Q: A phenylalanine sits on a loop of ribose-5-phosphate isomerase, at one edge of the site a 67-residue minibinder is designed to cover. What surrounds it?

The target: MLTPASNSNLSIIFIGADHGGFHLKEKLKKWLKEFANEIVDCGAFDLDPTDDYPLFAAKVAQNVVSEKNSLGILLCRSGGGMTIAANKIKGIRAVEVFSEKTAAHAREHNHANVITLGADYLNFDETKIIIKAFINSVPSEDERHLRRIKQIEQLE

The starting binder: MSPEERRRKERLLEEFYERARAQGLSEEAAERFVEYLRSLLYTQPLAKLREAAEAHLRRLVEKLRRQ

Co-folded model of the target and the binder:
Amino acid sequence: MLTPASNSNLSIIFIGADHGGFHLKEKLKKWLKEFANEIVDCGAFDLDPTDDYPLFAAKVAQNVVSEKNSLGILLCRSGGGMTIAANKIKGIRAVEVFSEKTAAHAREHNHANVITLGADYLNFDETKIIIKAFINSVPSEDERHLRRIKQIEQLE
Amino acid sequence: MSPEERRRKERLLEEFYERARAQGLSEEAAERFVEYLRSLLYTQPLAKLREAAEAHLRRLVEKLRRQ
């Protein structure tokens, strides 16, 4: 079950994290090479307990909108603030996800191009399952979903 | 971004990796520096990318000297 946009044809994954998601991001970077031609780390590049998550959310989001066939992954402690910040960038549909099912739904129904993951709630193995579901799920071409996505774009 | 522009940006990253190593940064630190530059590659024109690279390398070298 391969899709043109969500599997080995994915060009770039942009990944970012504040201090709360830093270690999880570093562990994921090597594994993510299985899914995309290029993995681009948008920071943080060092563990800095004082860093500010909106900067990393914006960098990932800006890169995702600039590149076709790309997806973004954001990690922090709880995920909500990252999601809010990413969604301020036009063209982004960022969804905080907690499970294989919520990740698949985000991709399939909402055409999410960025997901956020809360490191307070998820370990490395759970995170891999969730990310795999996000990447491998097929964005729905159902008219209802396409219509609503267009309506979301119009709010921007 | 055109393939030519991408290639020029990639050469800039290689240049700055070598400069970082020559100034004493470890392999790991130089790789982190290049990761930072790569995160800017898709949204910054070449001139701005070079400006950012120069500034960041200066900061890294100054930090190295303080340790």

A: That residue is the target's Phe45. The site continues past Cys42 to strands carrying Ile12, Phe14, Glu38, Val40 and Asp41, with Lys29, Lys59 and Asn63 on flanking helices. The binder meets it mainly with its second helix and the following loop. All structures and binding effects here are model predictions, not measurements. Each variant is compared with the reference, the best design so far.

Q: In a word or two, what is the predicted binding consequence of Ser39Val with Tyr42Leu?

A: Steep decline. The model cannot place this variant reliably. In the reference, binder Ser39 rests on the target's Cys42 and makes a backbone hydrogen bond with its Asn63. Binder Tyr42, in the loop, lies against the target's Ile12, Phe14, Val40 and Glu67 and hydrogen-bonds to its Glu38. Leucine may cover that patch poorly, or valine may crowd position 39.

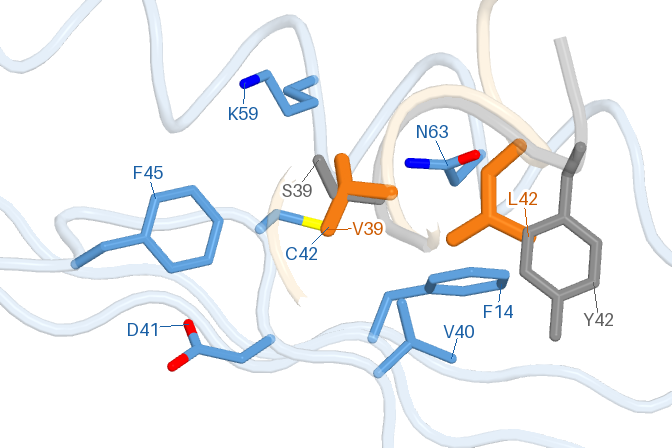
Tyr42Leu and Ser39Val laid onto the reference pose near target Phe14, Val40, Cys42 and Asn63, with old side chains gray, new ones orange and target residues blue. Here and below, any dashes link polar atoms that lie close in one sampled model; the discussion ignores those that don't recur across predictions.

Q: Good or bad for predicted binding: Glu35Val?

A: Bad. Binder Glu35, on the second helix, forms a salt bridge with the target's Lys29 and touches its Phe45, but lies near its like-charged Asp41. Valine contacts Asp41 and Phe45, and binder Arg32 gains a salt bridge to the target's Asp46. Apparently these do not repay the lost Lys29 pairing. Valine is also a poor helix former.

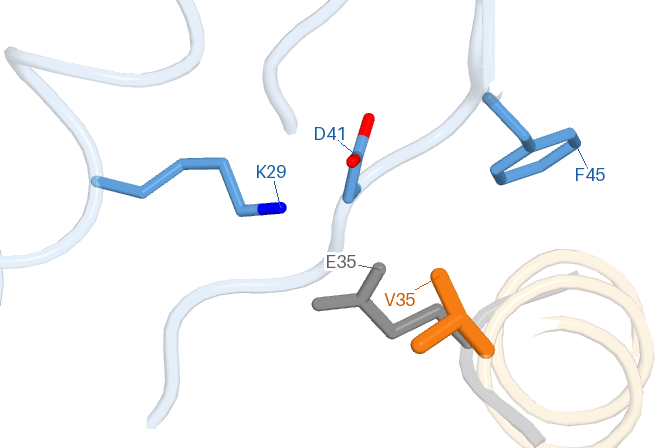
Glu35Val beside target Lys29, Asp41 and Phe45.

Q: What's the verdict on Arg38Lys?

A: Neutral, with predicted binding about the same, so arginine stays. Both side chains lie against the target's Val40 from the binder's second helix, which suggests that either hydrocarbon stem will do.

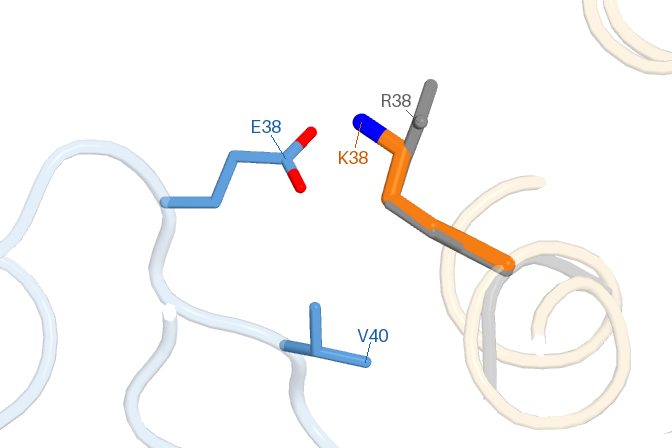
Arg38Lys beside target Glu38 and Val40.

Q: Briefly, what do Leu40Tyr and Tyr42Leu do to modelled binding?

A: Weaken it severely, leaving no dependable pose. Binder Leu40, late in the second helix, only grazes the target's Lys59. Replacing the ring at binder position 42 is a suspect again, though the added bulk at 40 could contribute.

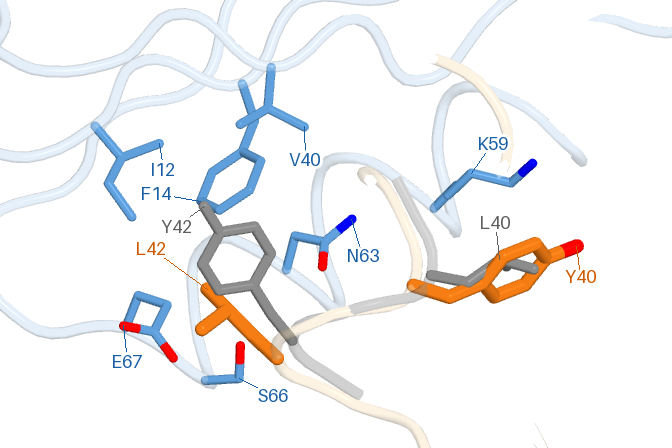
Leu40Tyr and Tyr42Leu on the reference pose, near target Ile12, Phe14, Val40 and Lys59.

Q: Is Tyr42Arg expected to be good or bad for binding?

A: Very bad, and the binder's placement becomes uncertain. This substitution isolates position 42. Arginine could in principle pair with the target's Glu38 or Glu67, but a flexible, charged chain probably makes a poor cover for its hydrophobic Ile12, Phe14 and Val40.

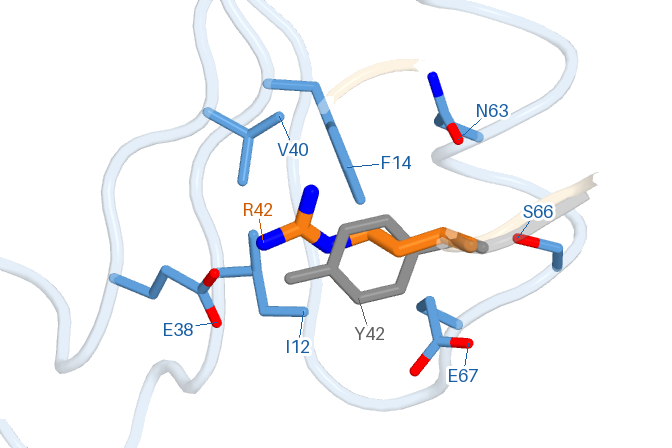
Tyr42Arg on the reference pose, near target Ile12, Phe14, Glu38, Val40 and Glu67.

Q: What's the verdict on Tyr36Gln, Arg38Ile, Ser39Thr and Tyr42Phe together?

A: Strongly unfavourable in the prediction, with no trustworthy pose. The binder gives up the Tyr36 ring that rests on the target's Phe45, takes two beta-branched residues into its second helix, and drops the hydroxyl at 42. No single substitution can be blamed.

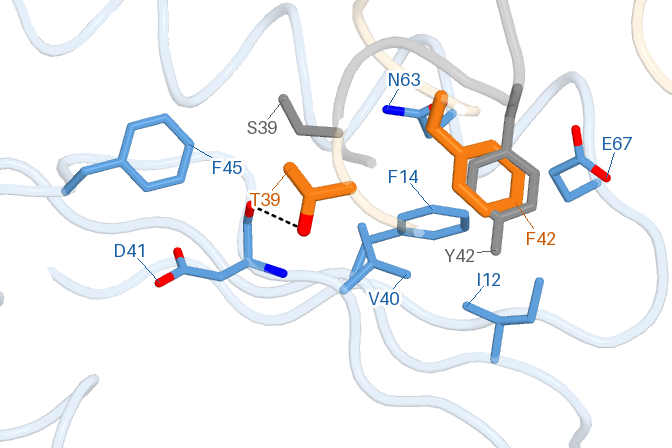
Tyr42Phe and Ser39Thr near target Phe14, Val40, Phe45 and Asn63.

Q: In short, what is the computed effect of Leu40Ile with Tyr42His?

A: A large decline, without a settled binding position. Histidine keeps a ring at binder position 42, but a smaller, more polar one that may suit the target's hydrophobic strand residues less well. Isoleucine's share is unknown.

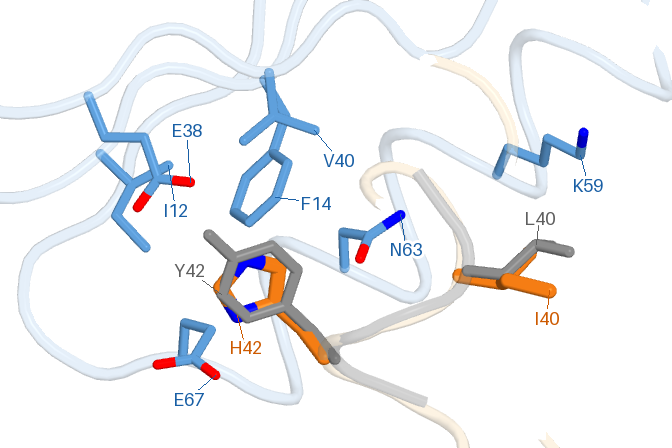
Leu40Ile and Tyr42His near target Ile12, Phe14, Val40 and Lys59.

Q: Good or bad for modelled binding: Glu35Lys?

A: Very bad. The model no longer docks the binder with confidence. Reversing the charge might please the target's Asp41, but it probably turns the attraction to its Lys29 into repulsion.

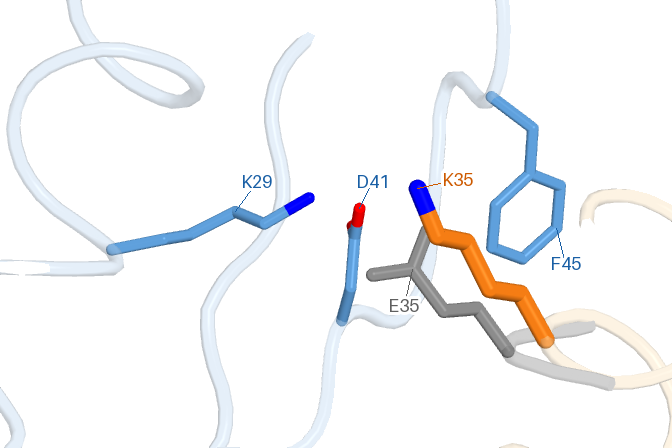
Glu35Lys beside target Lys29, Asp41 and Phe45.

Q: How does the prediction judge Arg32Ala?

A: Unfavourably, with weaker binding. Binder Arg32, on the second helix, forms a salt bridge with the target's Glu26, despite lying near its Lys29. Alanine merely brushes the target's Phe45, so the reach of a long side chain seems useful here.

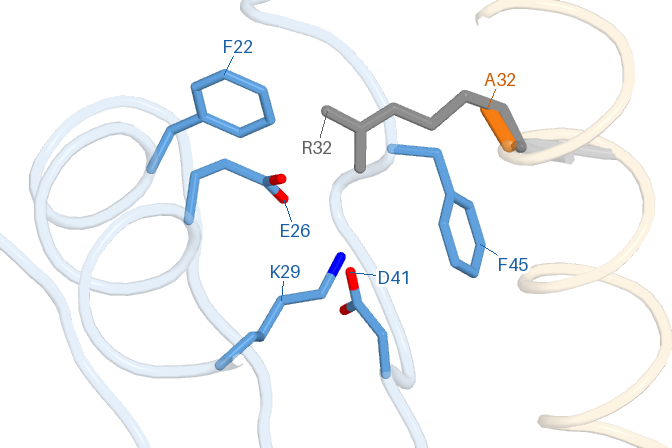
Arg32Ala near target Glu26, Lys29 and Phe45.

Q: Sum up the expected binding consequence of Arg32Pro with Ser39Gly.

A: Sharp decline, and no reliable pose. Arginine's contacts are removed, as is the serine side chain next to the target's Cys42. Proline and glycine both tend to destabilize helices, so the binder's second helix may itself suffer.

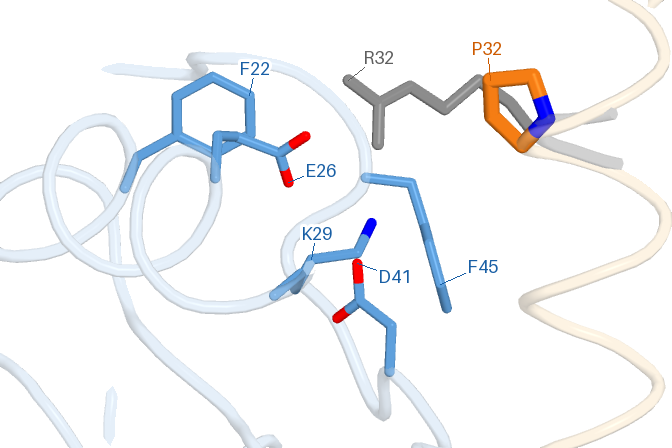
Arg32Pro on the reference pose, near target Glu26, Lys29 and Phe45.

Q: Good or bad in the model: Arg32Thr, Arg38Gly, Leu40Phe and Tyr42Phe?

A: Very bad, with the binding position unresolved. The binder loses the long side chains that reach the target's Glu26 and Val40, and gains a glycine within a helix. Those are plausible costs, but the two phenylalanines cannot be judged separately.

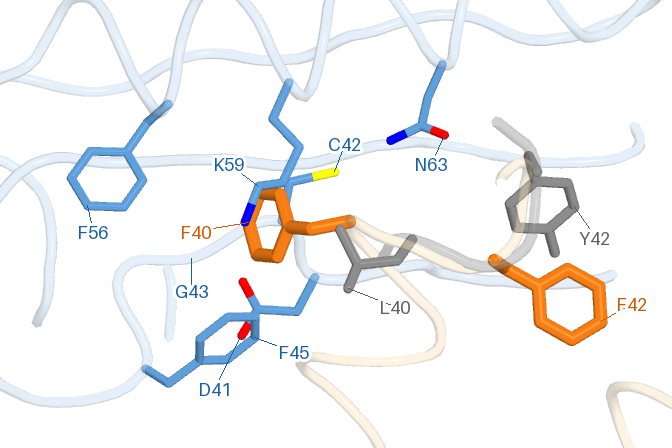
Tyr42Phe and Leu40Phe on the reference pose, near target Cys42, Phe56, Lys59 and Asn63.

Q: What's the verdict on Lys48Glu?

A: Favourable: predicted binding improves, and this variant becomes the reference. Position 48, on the binder's third helix, makes no lasting contact with the target before or after, so the contacts do not explain the gain.

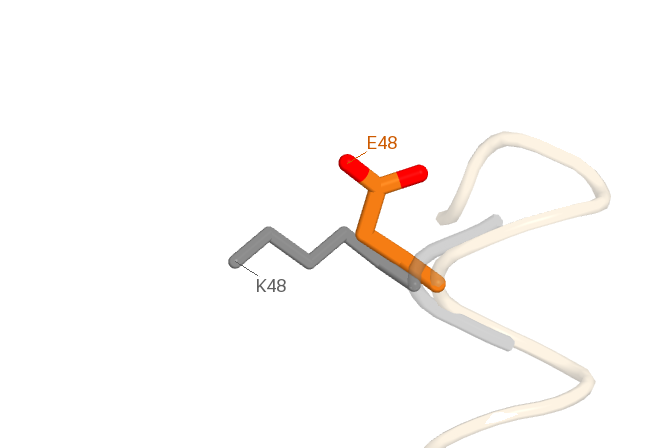
Lys48Glu, with no target residue close enough to draw.

Q: What is the predicted consequence of Phe16Met, Tyr42Phe, His56Gln and Leu64Ala?

A: Improvement. All four pass into the reference. Binder Phe42 keeps the packing against the target's Ile12, Phe14, Val40 and Glu67 while losing the hydrogen bond to its Glu38, so the ring appears to matter more than the hydroxyl. The other three, on the binder's first and third helices, have no persistent target contact. The credit belongs to the set.

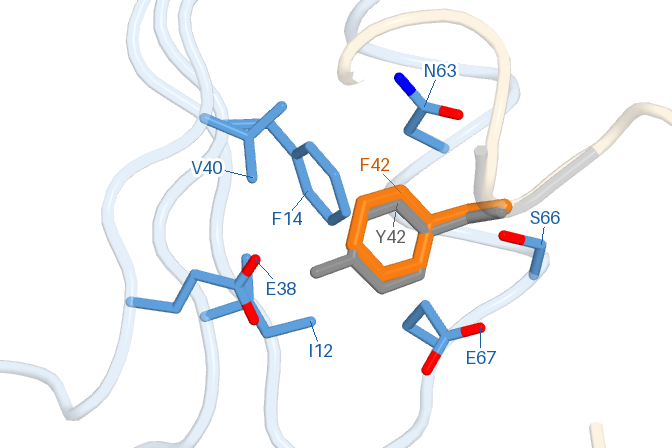
Tyr42Phe near target Ile12, Phe14, Glu38, Val40 and Glu67.

Q: Good or bad for predicted binding: Glu35Leu with Leu40Glu?

A: Good, and both join the reference. Binder Leu35 keeps the contact with the target's Phe45, giving up the Lys29 salt bridge but also the like-charge encounter with Asp41. Binder Glu40 forms a salt bridge with the target's Lys59, which leucine scarcely reached. Binder Arg32 loses a hydrogen bond to the target's Phe45 backbone but now lies against Asp46, and binder Phe42 gains contact with the target's Asn63. Leucine suits a helix better than valine does, though the new salt bridge could equally account for the gain.

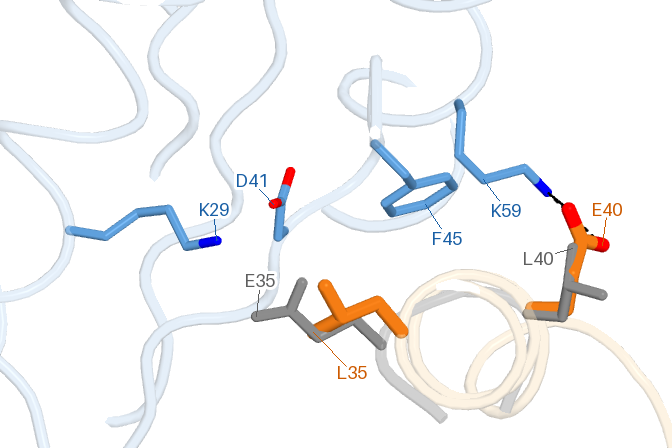
Glu35Leu and Leu40Glu near target Lys29, Asp41, Phe45 and Lys59.

Q: What's the verdict on Lys9Tyr, Tyr36Phe, Phe42Arg and Leu60Met?

A: Unfavourable, with far weaker predicted binding and no credible pose. Binder positions 9 and 60 have no regular target contact in the reference, and 36 keeps a ring. Arginine at 42 is the likeliest cause, since it was very costly on its own earlier.

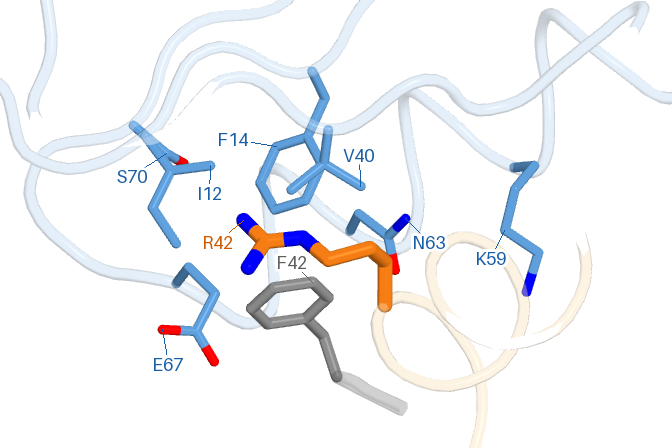
Phe42Arg on the reference pose, near target Ile12, Phe14, Val40, Asn63 and Glu67.

Q: Briefly, what does Leu35Phe do to computed binding?

A: Lowers it greatly. Binder Phe35 still touches the target's Phe45, as leucine does, so the contacts offer no clear explanation. A rigid ring may be too bulky beside the target's Lys29 and Asp41.

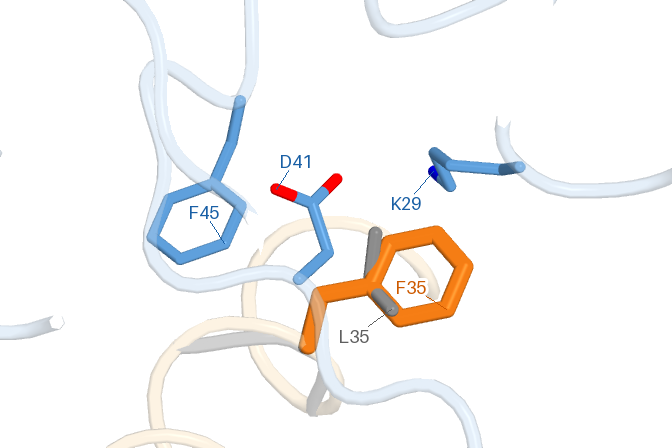
Leu35Phe beside target Lys29, Asp41 and Phe45.

Q: Good or bad for expected binding: Arg32Lys, Leu35Lys, Tyr36Phe and Glu40Lys?

A: Very bad, and the model finds no convincing placement. Binder residues 32, 35 and 36, which all contact the target's Phe45, change at once. Lys35 would sit near the target's Lys29, and Lys40 would face its Lys59 in place of a salt bridge. Repulsion is a reasonable inference.

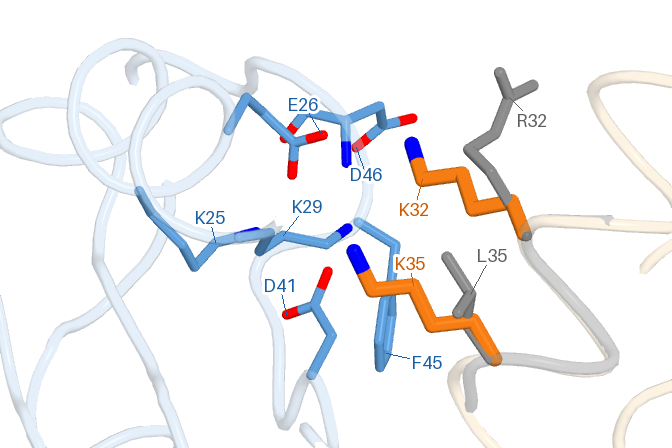
Arg32Lys and Leu35Lys on the reference pose, near target Lys29, Asp41, Phe45 and Asp46.

Q: What's the verdict on Met1Arg, Arg6Gln, Ser39Ala and Phe42Val?

A: Strongly unfavourable for predicted binding, with the pose in doubt. Binder Met1 only skims the target's Glu67, but Arg6, on the first helix, supplies a salt bridge to its Glu38 that glutamine cannot. Alanine removes a hydroxyl near the target's Cys42, and valine is probably too small to replace the ring at binder position 42. Their shares cannot be separated.

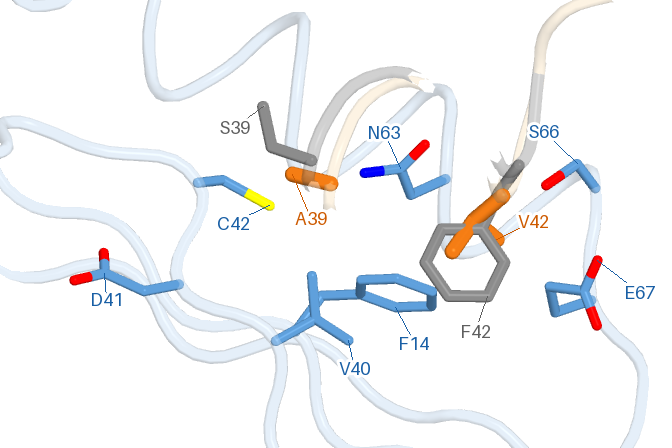
Phe42Val and Ser39Ala on the reference pose, near target Phe14, Val40, Cys42 and Asn63.

Q: Which design comes out best overall?

A: The one carrying Phe16Met, Glu35Leu, Leu40Glu, Tyr42Phe, Lys48Glu, His56Gln and Leu64Ala. It is predicted to bind far better than the start, with a confidently modelled interface.

Its sequence: MSPEERRRKERLLEEMYERARAQGLSEEAAERFVLYLRSELFTQPLAELREAAEAQLRRLVEKARRQ

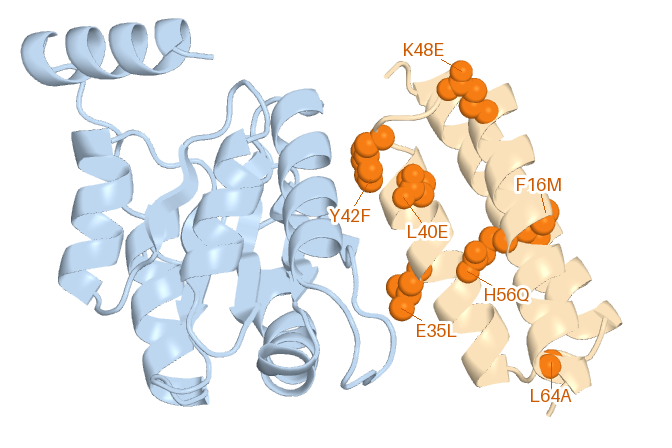
The final complex, with the target pale blue, the binder pale orange and the side chains that differ from the start as orange spheres.

Q: What does this target want from a binder?

A: The predictions favour phenylalanine or tyrosine at binder position 42, covering the target's Ile12, Phe14 and Val40. Around the target's Phe45 they favour a long Arg32, a medium-sized Leu35 and an aromatic Tyr36, although Tyr36 is never varied alone. Leu35 is supported in combination with Glu40, whose negative charge meets the target's Lys59.

The best design also keeps binder Arg6 paired with the target's Glu38, the small Ser39 against its Cys42 and Asn63, and Thr43 against its Gln62. Binder position 38 accepts arginine or lysine.

The predictions argue against arginine at binder position 42, against valine, lysine or phenylalanine at 35, and against trimming Arg32 to alanine. With less certainty, because these come only in combinations, they also discourage histidine or aliphatic residues at 42, a positive charge at 40, replacing Ser39, and putting proline or glycine in the second helix.